# Reviewing a two-helix minibinder against Cardinium adenylate kinase

The target is adenylate kinase from Cardinium, an enzyme that interconverts adenine nucleotides; the sequence may be one domain of it.

Target sequence: MLNIILVGPPGSGKGTQAERMIQKYGFISIALGALLRQQIAENGANKSRIEAYINNGQLVPDDISFQIIRELIETKPSDESLLLDGFPRTIVQATFLDNCLVSYHAKIDGVILLDVPNVHLLKRLRERATIEARPDDQDDDKIKARMHIYQQKTLPMLNYYQHQNKLYRVDGTQAIDEVTKAIETIIDRLKL

Starting binder, 63 residues: NEELRRRLEELYRELRQLVELYRAAKRRAKKYGDDEAYDEMAFFSFLIREVLKEIEEVKRKLQ

Backbone model:
């Protein structure tokens, strides 16, 4: 059993790497966004609240995310490996997750961060949007600075796991296959 | 006040670019339902809200 958190900002290639990790290692995927949309589709108890947040591009409150994460951990087989995506994002969420897993004699074994400079992220995000990025170069600098502010909000959660010697940084600017190889090296070491 | 008006113009240009990125992500989320598009919506929605806060502050100072 090996429980991994995968962290990457939008445009980092996280989705591709998550799919490859699932295929190669057989992880049970805990993708909070997908679970929230599943609750909407199944007319779950929190449907209206979840819709209000998602339709406005907002993160759901912790009471909703904690309920979903706890239920999934309680119902999964105890010998299965987890790949968490989109949760935790804060130190409060990370503490909840650790406490929940301890009850099942489990822990987070590693946090893998896809590390990509904002200049590369913004370029990729604009390409996905099919937007010709020909504004003033100063406008790009301002957007990159705001992206940095957003990413600073995840630092306390990353430091929480770094102090446990669980944080692994991967250069996300490499080719997709080289990023995959770096991730596989980390996972294979953690299995030993 | 001329400096503040220039800053307001810069903020509106930034806002327009972020809204375009947000709308593109929203179209992909609706069309394909993928987690990455929803993550982009949340990301750009956050950046838009930060810009809107600064716009309101500058407008207050111009009053």

No binding was ever measured here; every structure and every effect below is a prediction.

## The site

The binder's two helices lay across a surface with three characters. Target R126, R128, K142 and R146 made it strongly basic, with D139 as an acidic exception. Target L125, I131, I143, M147 and Y150 offered greasy ground. A loop at N56 and G57 exposed backbone.

Helix 1 of the binder met this surface with E10, R13, E14, Q17, L18 and L21. Helix 2 used D35, E36, Y38, E40, F43, S45, F46 and L47, among others. Each step below tested two swaps on the incumbent, the best design so far.

## The hinge and the G57 loop

Step 1 made two swaps in helix 2, Y to W at position 38 and R to F at position 49. The design ranked lower, and the incumbent stayed. Y38 had rested on the target's R37 and I54; W38 reached G33, L36 and I40 as well, and F49 settled on L59 and P61. The binder's pose also shifted. More contact did not bring a better rank, and the contacts do not say why.

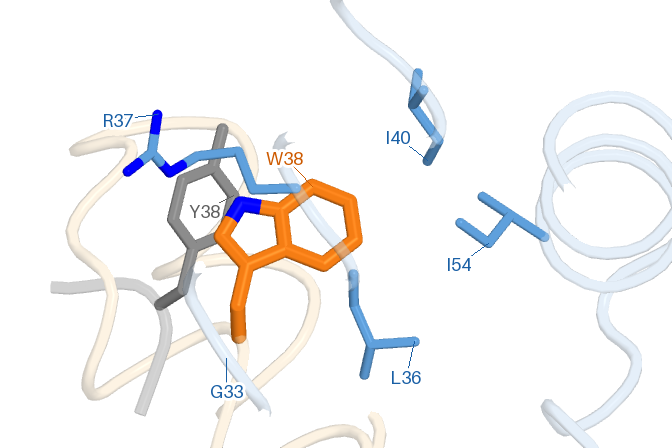
Y38W in close-up, with the old side chain in gray, the new one in orange and the target's G33, L36, R37, I40 and I54 in blue. These views use one predicted model apiece and draw its polar contacts as dashes; the text counts only contacts that most of the models share.

Step 2 paired L to F at position 11, in helix 1, with D to L at position 34, in the loop between helices. It ranked lower and was not kept. Both positions were peripheral, grazing target R146 and R37 respectively before and after. Nothing in the contacts accounts for the drop.

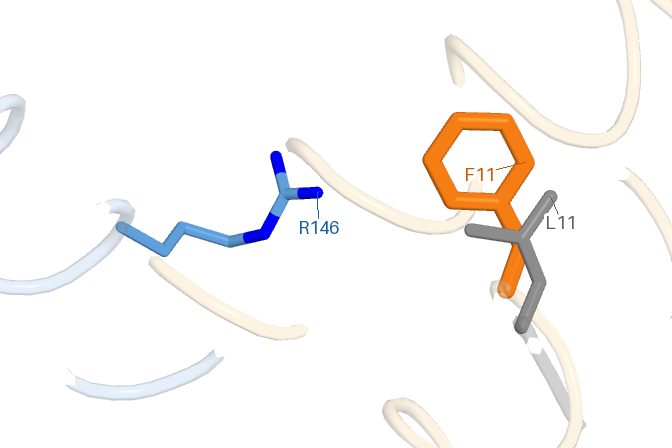
L11F in close-up, beside the target's R146.

Step 3 changed G to L at position 33, in the loop, and S to L at position 45, in helix 2. This too ranked lower, so the incumbent held. L33 gained a backbone hydrogen bond to target R37 and leaned on it. S45, however, had hydrogen-bonded to the backbone of N56 and G57, and L45 only skimmed that loop. A likely reason is that leucine's side chain cannot hydrogen-bond, though the two swaps were not separated.

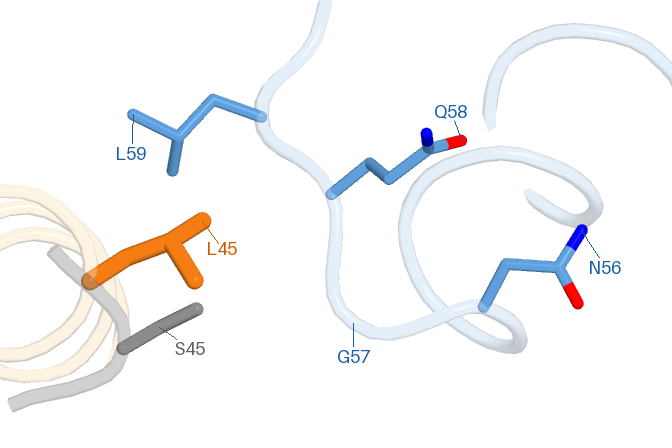
S45L in close-up, with the target's N56, G57, Q58 and L59.

## The greasy ground around I143 and Y150

Step 4 combined L to K at position 18, in helix 1, with F to I at position 46, in helix 2. The result ranked far lower and was dropped. L18 had sat against target I143, and F46 against Y150 and K153. The modelled variant had no trustworthy placement, so its new contacts cannot be read. Putting a charge beside an isoleucine may have contributed; the share of each swap is unknown.

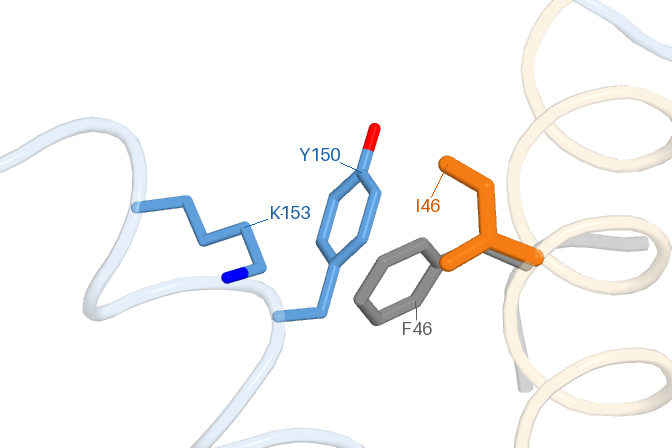
F46I in close-up, the variant laid onto the earlier design's pose, with the target's Y150 and K153.

Step 5 swapped F to V at position 43 and E to H at position 54, both in helix 2. Again the design ranked far lower, leaving the incumbent in place. F43 had filled the space between target P10, M147 and Y150, while E54 had paired with R146. Here too the binder's placement became unreliable. Valine is smaller and not aromatic, which plausibly hurt, but the loss of E54's negative charge could have mattered as well.

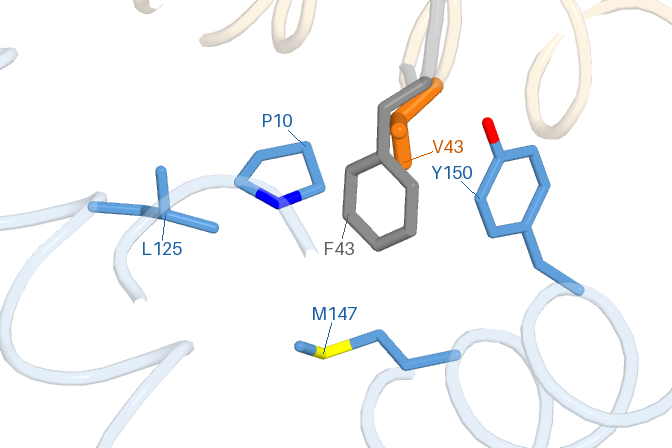
F43V in close-up, the variant laid onto the earlier design's pose, with the target's P10, L125, M147 and Y150.

## Charged and polar contacts across both helices

Step 6 tried R to K at position 13, in helix 1, and E to D at position 40, in helix 2. It ranked lower and was set aside. R13's salt bridge with target D139 vanished, and K13 found no lasting partner. E40 had bridged R128 and rested on L125; D40 bridged R89 and R146 instead, in a shifted pose. Aspartate's shorter side chain may explain part of that change.

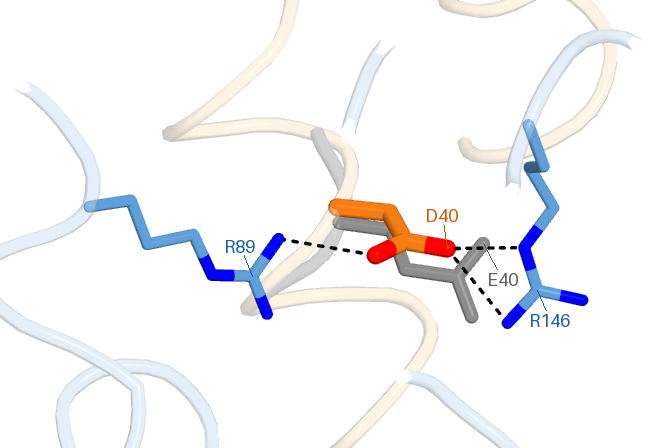
E40D in close-up, the old binder laid onto the new pose, with the target's R89 and R146.

Step 7 put V for Q at position 17 and R for Y at position 22, both in helix 1. The pair ranked lower, and neither went forward. Q17 had hydrogen-bonded to target R126 and D139 and touched P135 and I143; V17 kept only I143. Y22 had brushed N55, N56 and G57, whereas R22 held nothing steadily. Valine's small, nonpolar side chain probably gave up too much, with Y22R a possible second cause.

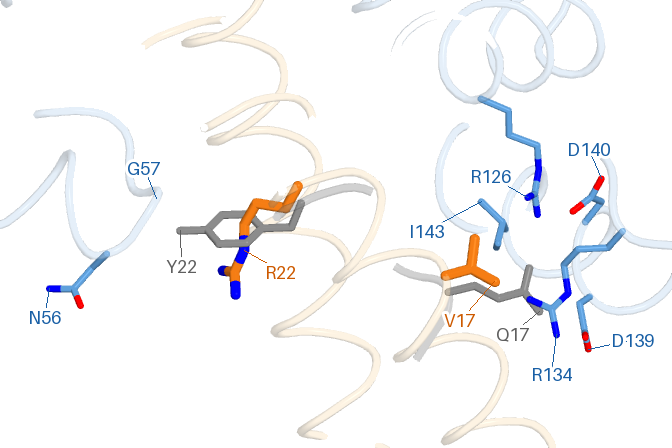
Q17V and Y22R in close-up, with the target's N56, G57, R126, R134, D139, D140 and I143.

Step 8 swapped E to V at position 40 and A to F at position 42, in helix 2. The design ranked lower, so the incumbent survived. V40 still touched target L125 but lost the salt bridge with R128. F42 gained contact with G57, Q58 and L59, while D39 nearby lost its salt bridge with K14. The likeliest cost was the missing negative charge at position 40, on a surface rich in arginine.

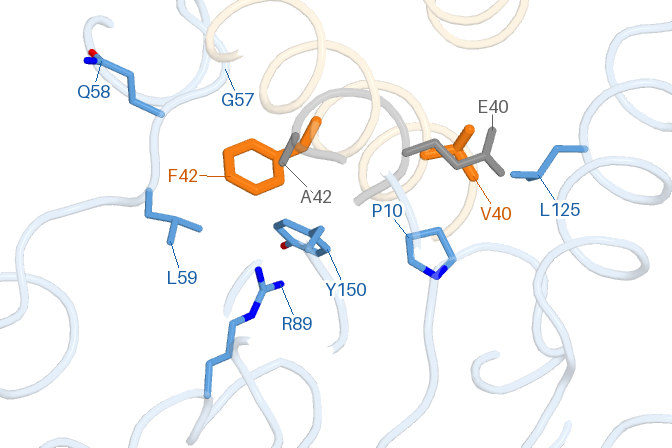
E40V and A42F in close-up, with the target's P10, G57, Q58, L59, R89, L125 and Y150.

## The R37 corner and the M147 face

Step 9 joined D to E at position 35 with L to D at position 47, both in helix 2. It ranked far lower and was rejected. E35 lay against target G33, A34 and R37 but lost D35's salt bridge with R37. L47 had covered R146 and M147; D47 touched K153 instead, and the pose moved. An acid is a poor replacement for leucine beside a methionine, which may be much of the story.

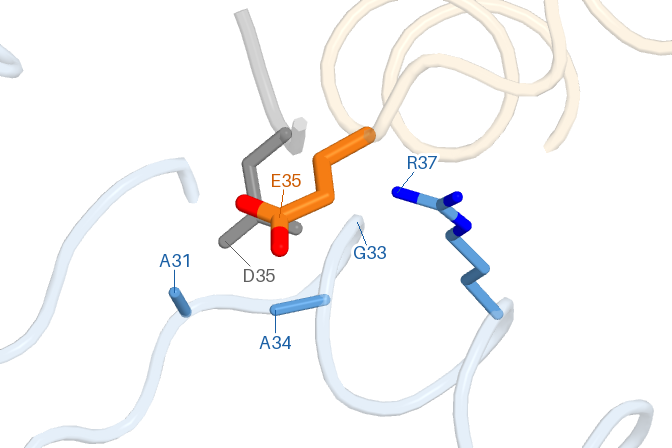
D35E in close-up, as modelled alongside L47D, with the target's A31, G33, A34 and R37.

Step 10 kept the same D to E swap at position 35 but used L to F at position 47. It ranked lower than the incumbent, which remained. This time E35 kept its salt bridge with target R37, and F47 met T90 and K153 in another shifted pose. Because only position 47 differed from the previous step, phenylalanine was predicted to suit it better than aspartate. Why the pair still fell short is unclear.

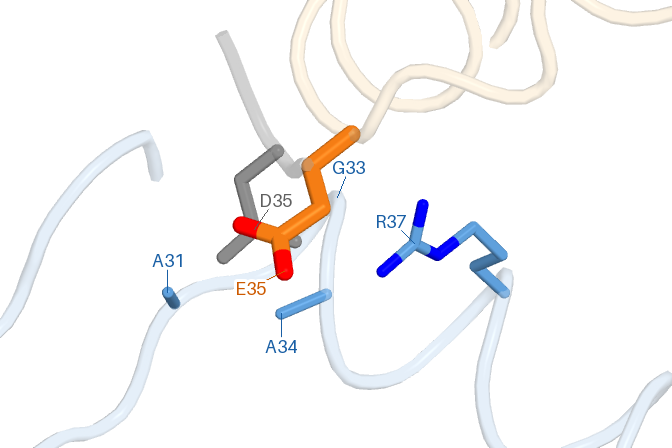
D35E in close-up, as modelled alongside L47F, with the target's A31, G33, A34 and R37.

Step 11 changed R to N at position 7, in helix 1, and E to K at position 50, in helix 2. The rank was about the same, so the incumbent was retained. R7 had sat near target K142 and R146, like charge facing like; N7 removed that clash without making a lasting contact. K50, like E50, only grazed R146. Weak contacts at both positions fit the small effect.

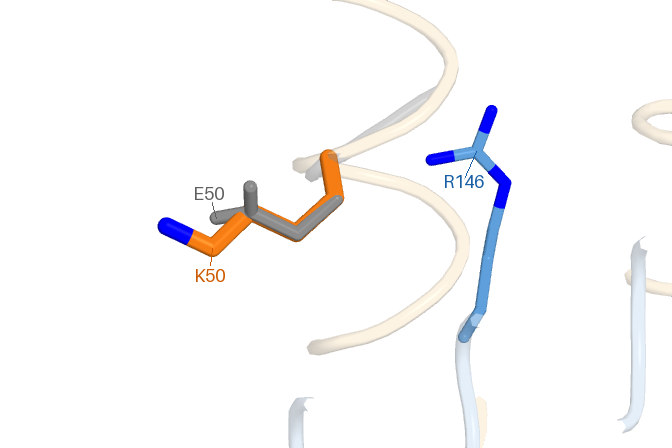
E50K in close-up, beside the target's R146.

## The A129 face and the P10 pocket

Step 12 swapped L to F at position 21 and A to S at position 24, both in helix 1. The design ranked higher and became the incumbent. L21 had touched target R126 and I131; F21 added L122 and L125. S24 stayed on A129, as A24 had. The larger aromatic ring probably helped by covering more greasy surface, although S24 was never tested alone.

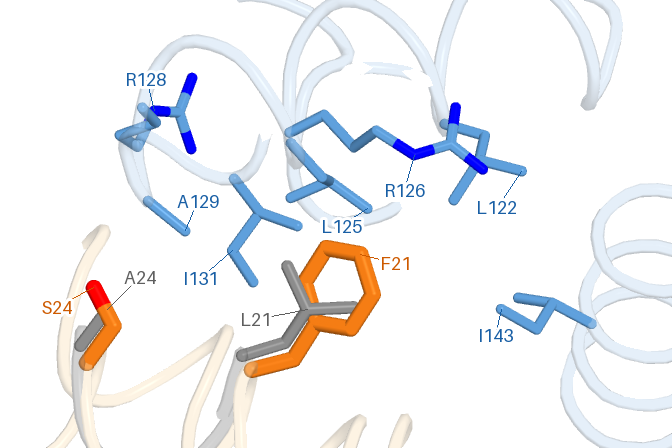
L21F and A24S in close-up, with the target's L122, L125, R126, R128, A129, I131 and I143.

Step 13 added A to E at position 42 and F to Y at position 43, in helix 2. This ranked higher again, and both swaps were carried forward. E42 formed a salt bridge with target R89 and rested on G57 and L59, where A42 had scarcely reached G57. Y43 kept F43's contacts with P10, M147 and Y150. The new opposite-charge pairing is the plainest candidate for the gain, but the swaps came together.

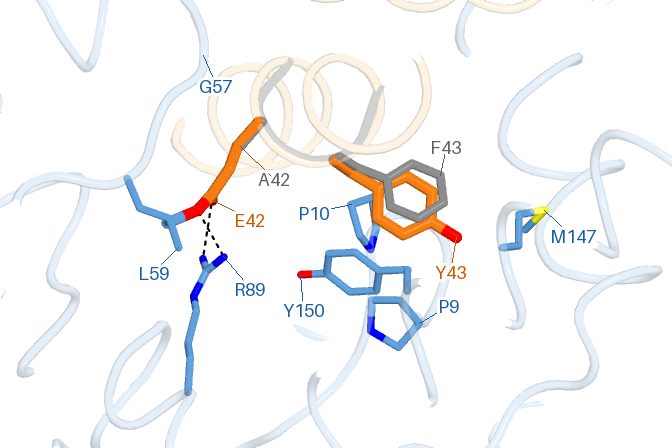
F43Y and A42E in close-up, with the target's P9, P10, G57, L59, R89, M147 and Y150.

## Between I143, M147 and N55

Step 14 tested D to E at position 39 and L to F at position 47, in helix 2. It ranked about the same, and the incumbent was left unchanged. E39 gained a salt bridge with target K14 but still sat near D85, an acid like itself. F47 held R146 and M147 and added Y150, while F46 let go of I149. These mixed changes may have offset one another.

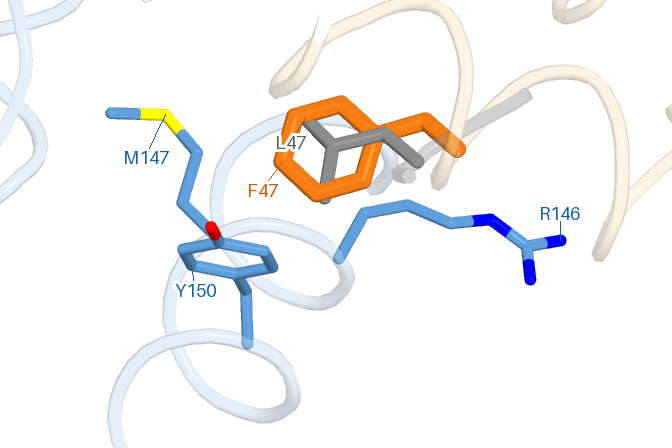
L47F in close-up, with the target's R146, M147 and Y150.

Step 15 returned to helix 1 with L to F at position 11 and F to E at position 21. The design ranked far lower and was discarded. F21 had been surrounded by target L122, L125, R126 and I131. With E21 the model gave no dependable placement. A charged side chain fits poorly among those leucines and isoleucine, a probable cause, though L11F was also present.

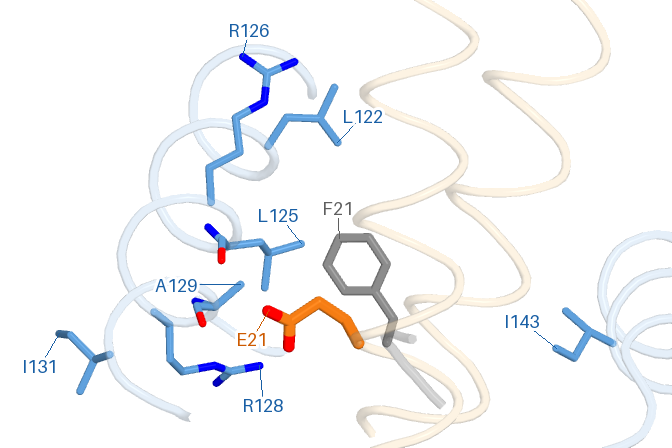
F21E in close-up, with the target's L122, L125, R126, R128, A129, I131 and I143.

Step 16 paired Q to L at position 17, in helix 1, with L to F at position 47, in helix 2. It ranked higher and became the new incumbent. L17 gave up Q17's hydrogen bond to target D139 but stayed against D139 and I143. F47 again reached Y150 alongside R146 and M147, and F21 now touched A129 and I143. Added greasy contact may outweigh the lost hydrogen bond; the credit belongs to the pair.

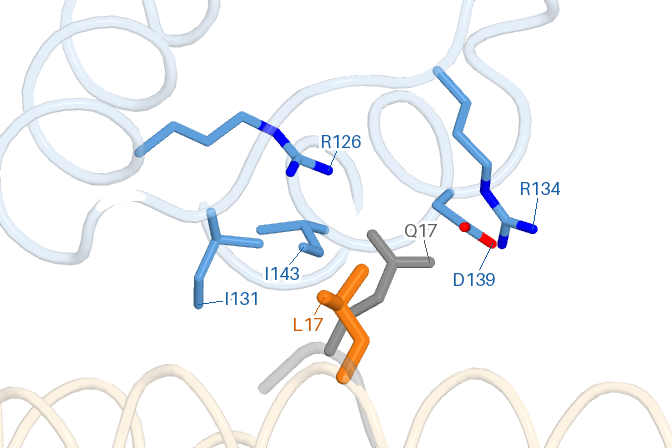
Q17L in close-up, with the target's R126, I131, R134, D139 and I143.

Step 17 reversed position 21, F to L, and changed K to Q at position 26, both in helix 1. It ranked lower, so the incumbent stood. L21 kept target R126 and I131 but lost L125, A129 and I143. K26 had hydrogen-bonded to the backbone of N55, and Q26 made no steady contact. Leucine's smaller size fits the lost coverage, with K26Q a possible contributor.

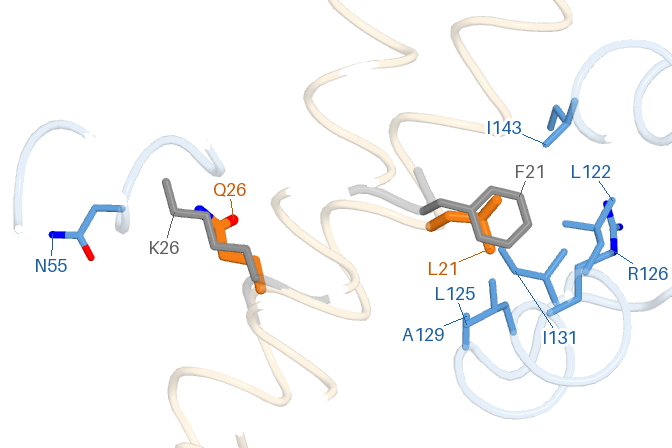
F21L and K26Q in close-up, with the target's N55, L122, L125, R126, A129, I131 and I143.

## The resulting design

The best design overall was the one from step 16, carrying L17, F21, S24, E42, Y43 and F47. It was predicted to rank far higher than the start.

Final binder: NEELRRRLEELYRELRLLVEFYRSAKRRAKKYGDDEAYDEMEYFSFFIREVLKEIEEVKRKLQ

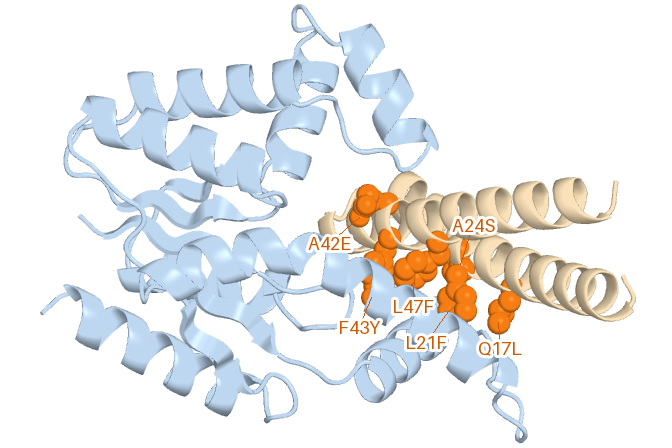
The whole final complex, with the target in pale blue, the binder in pale orange and the side chains that differ from the start as orange spheres.

## What this target wants from a binder

The predictions favor large, greasy side chains in the middle of the interface. At position 21, phenylalanine suited the target's L125, A129, I131 and I143; leucine and glutamate appeared only in lower-ranked pairs once F21 was in place. Position 43 favored an aromatic ring, tyrosine or phenylalanine, against P10, M147 and Y150, with valine a poor prospect. Leucine at position 17 looked better than valine. Position 47 tolerated leucine or phenylalanine beside M147, but not aspartate. Keeping L18 and F46 is the cautious choice, as their only test failed badly as a pair.

Around that core, the predictions favor acids facing the target's basic residues. Glutamate at position 40, near R128, outranked the designs with aspartate or valine there, and E42 offered a partner for R89. E10, E14, E36 and E54 also held salt bridges in the final model, though only E54 was ever varied. At the loop, S45 is worth keeping for its hydrogen bonds to the backbone of N56 and G57, and K26 for its bond to that of N55.

What to avoid is a charge buried in the greasy center, a small side chain where an aromatic ring fills space, and the assumption that more contact means a better design: W38 and F42 both gained contacts in designs that ranked lower. Most swaps were tested in pairs, so single-position lessons remain provisional.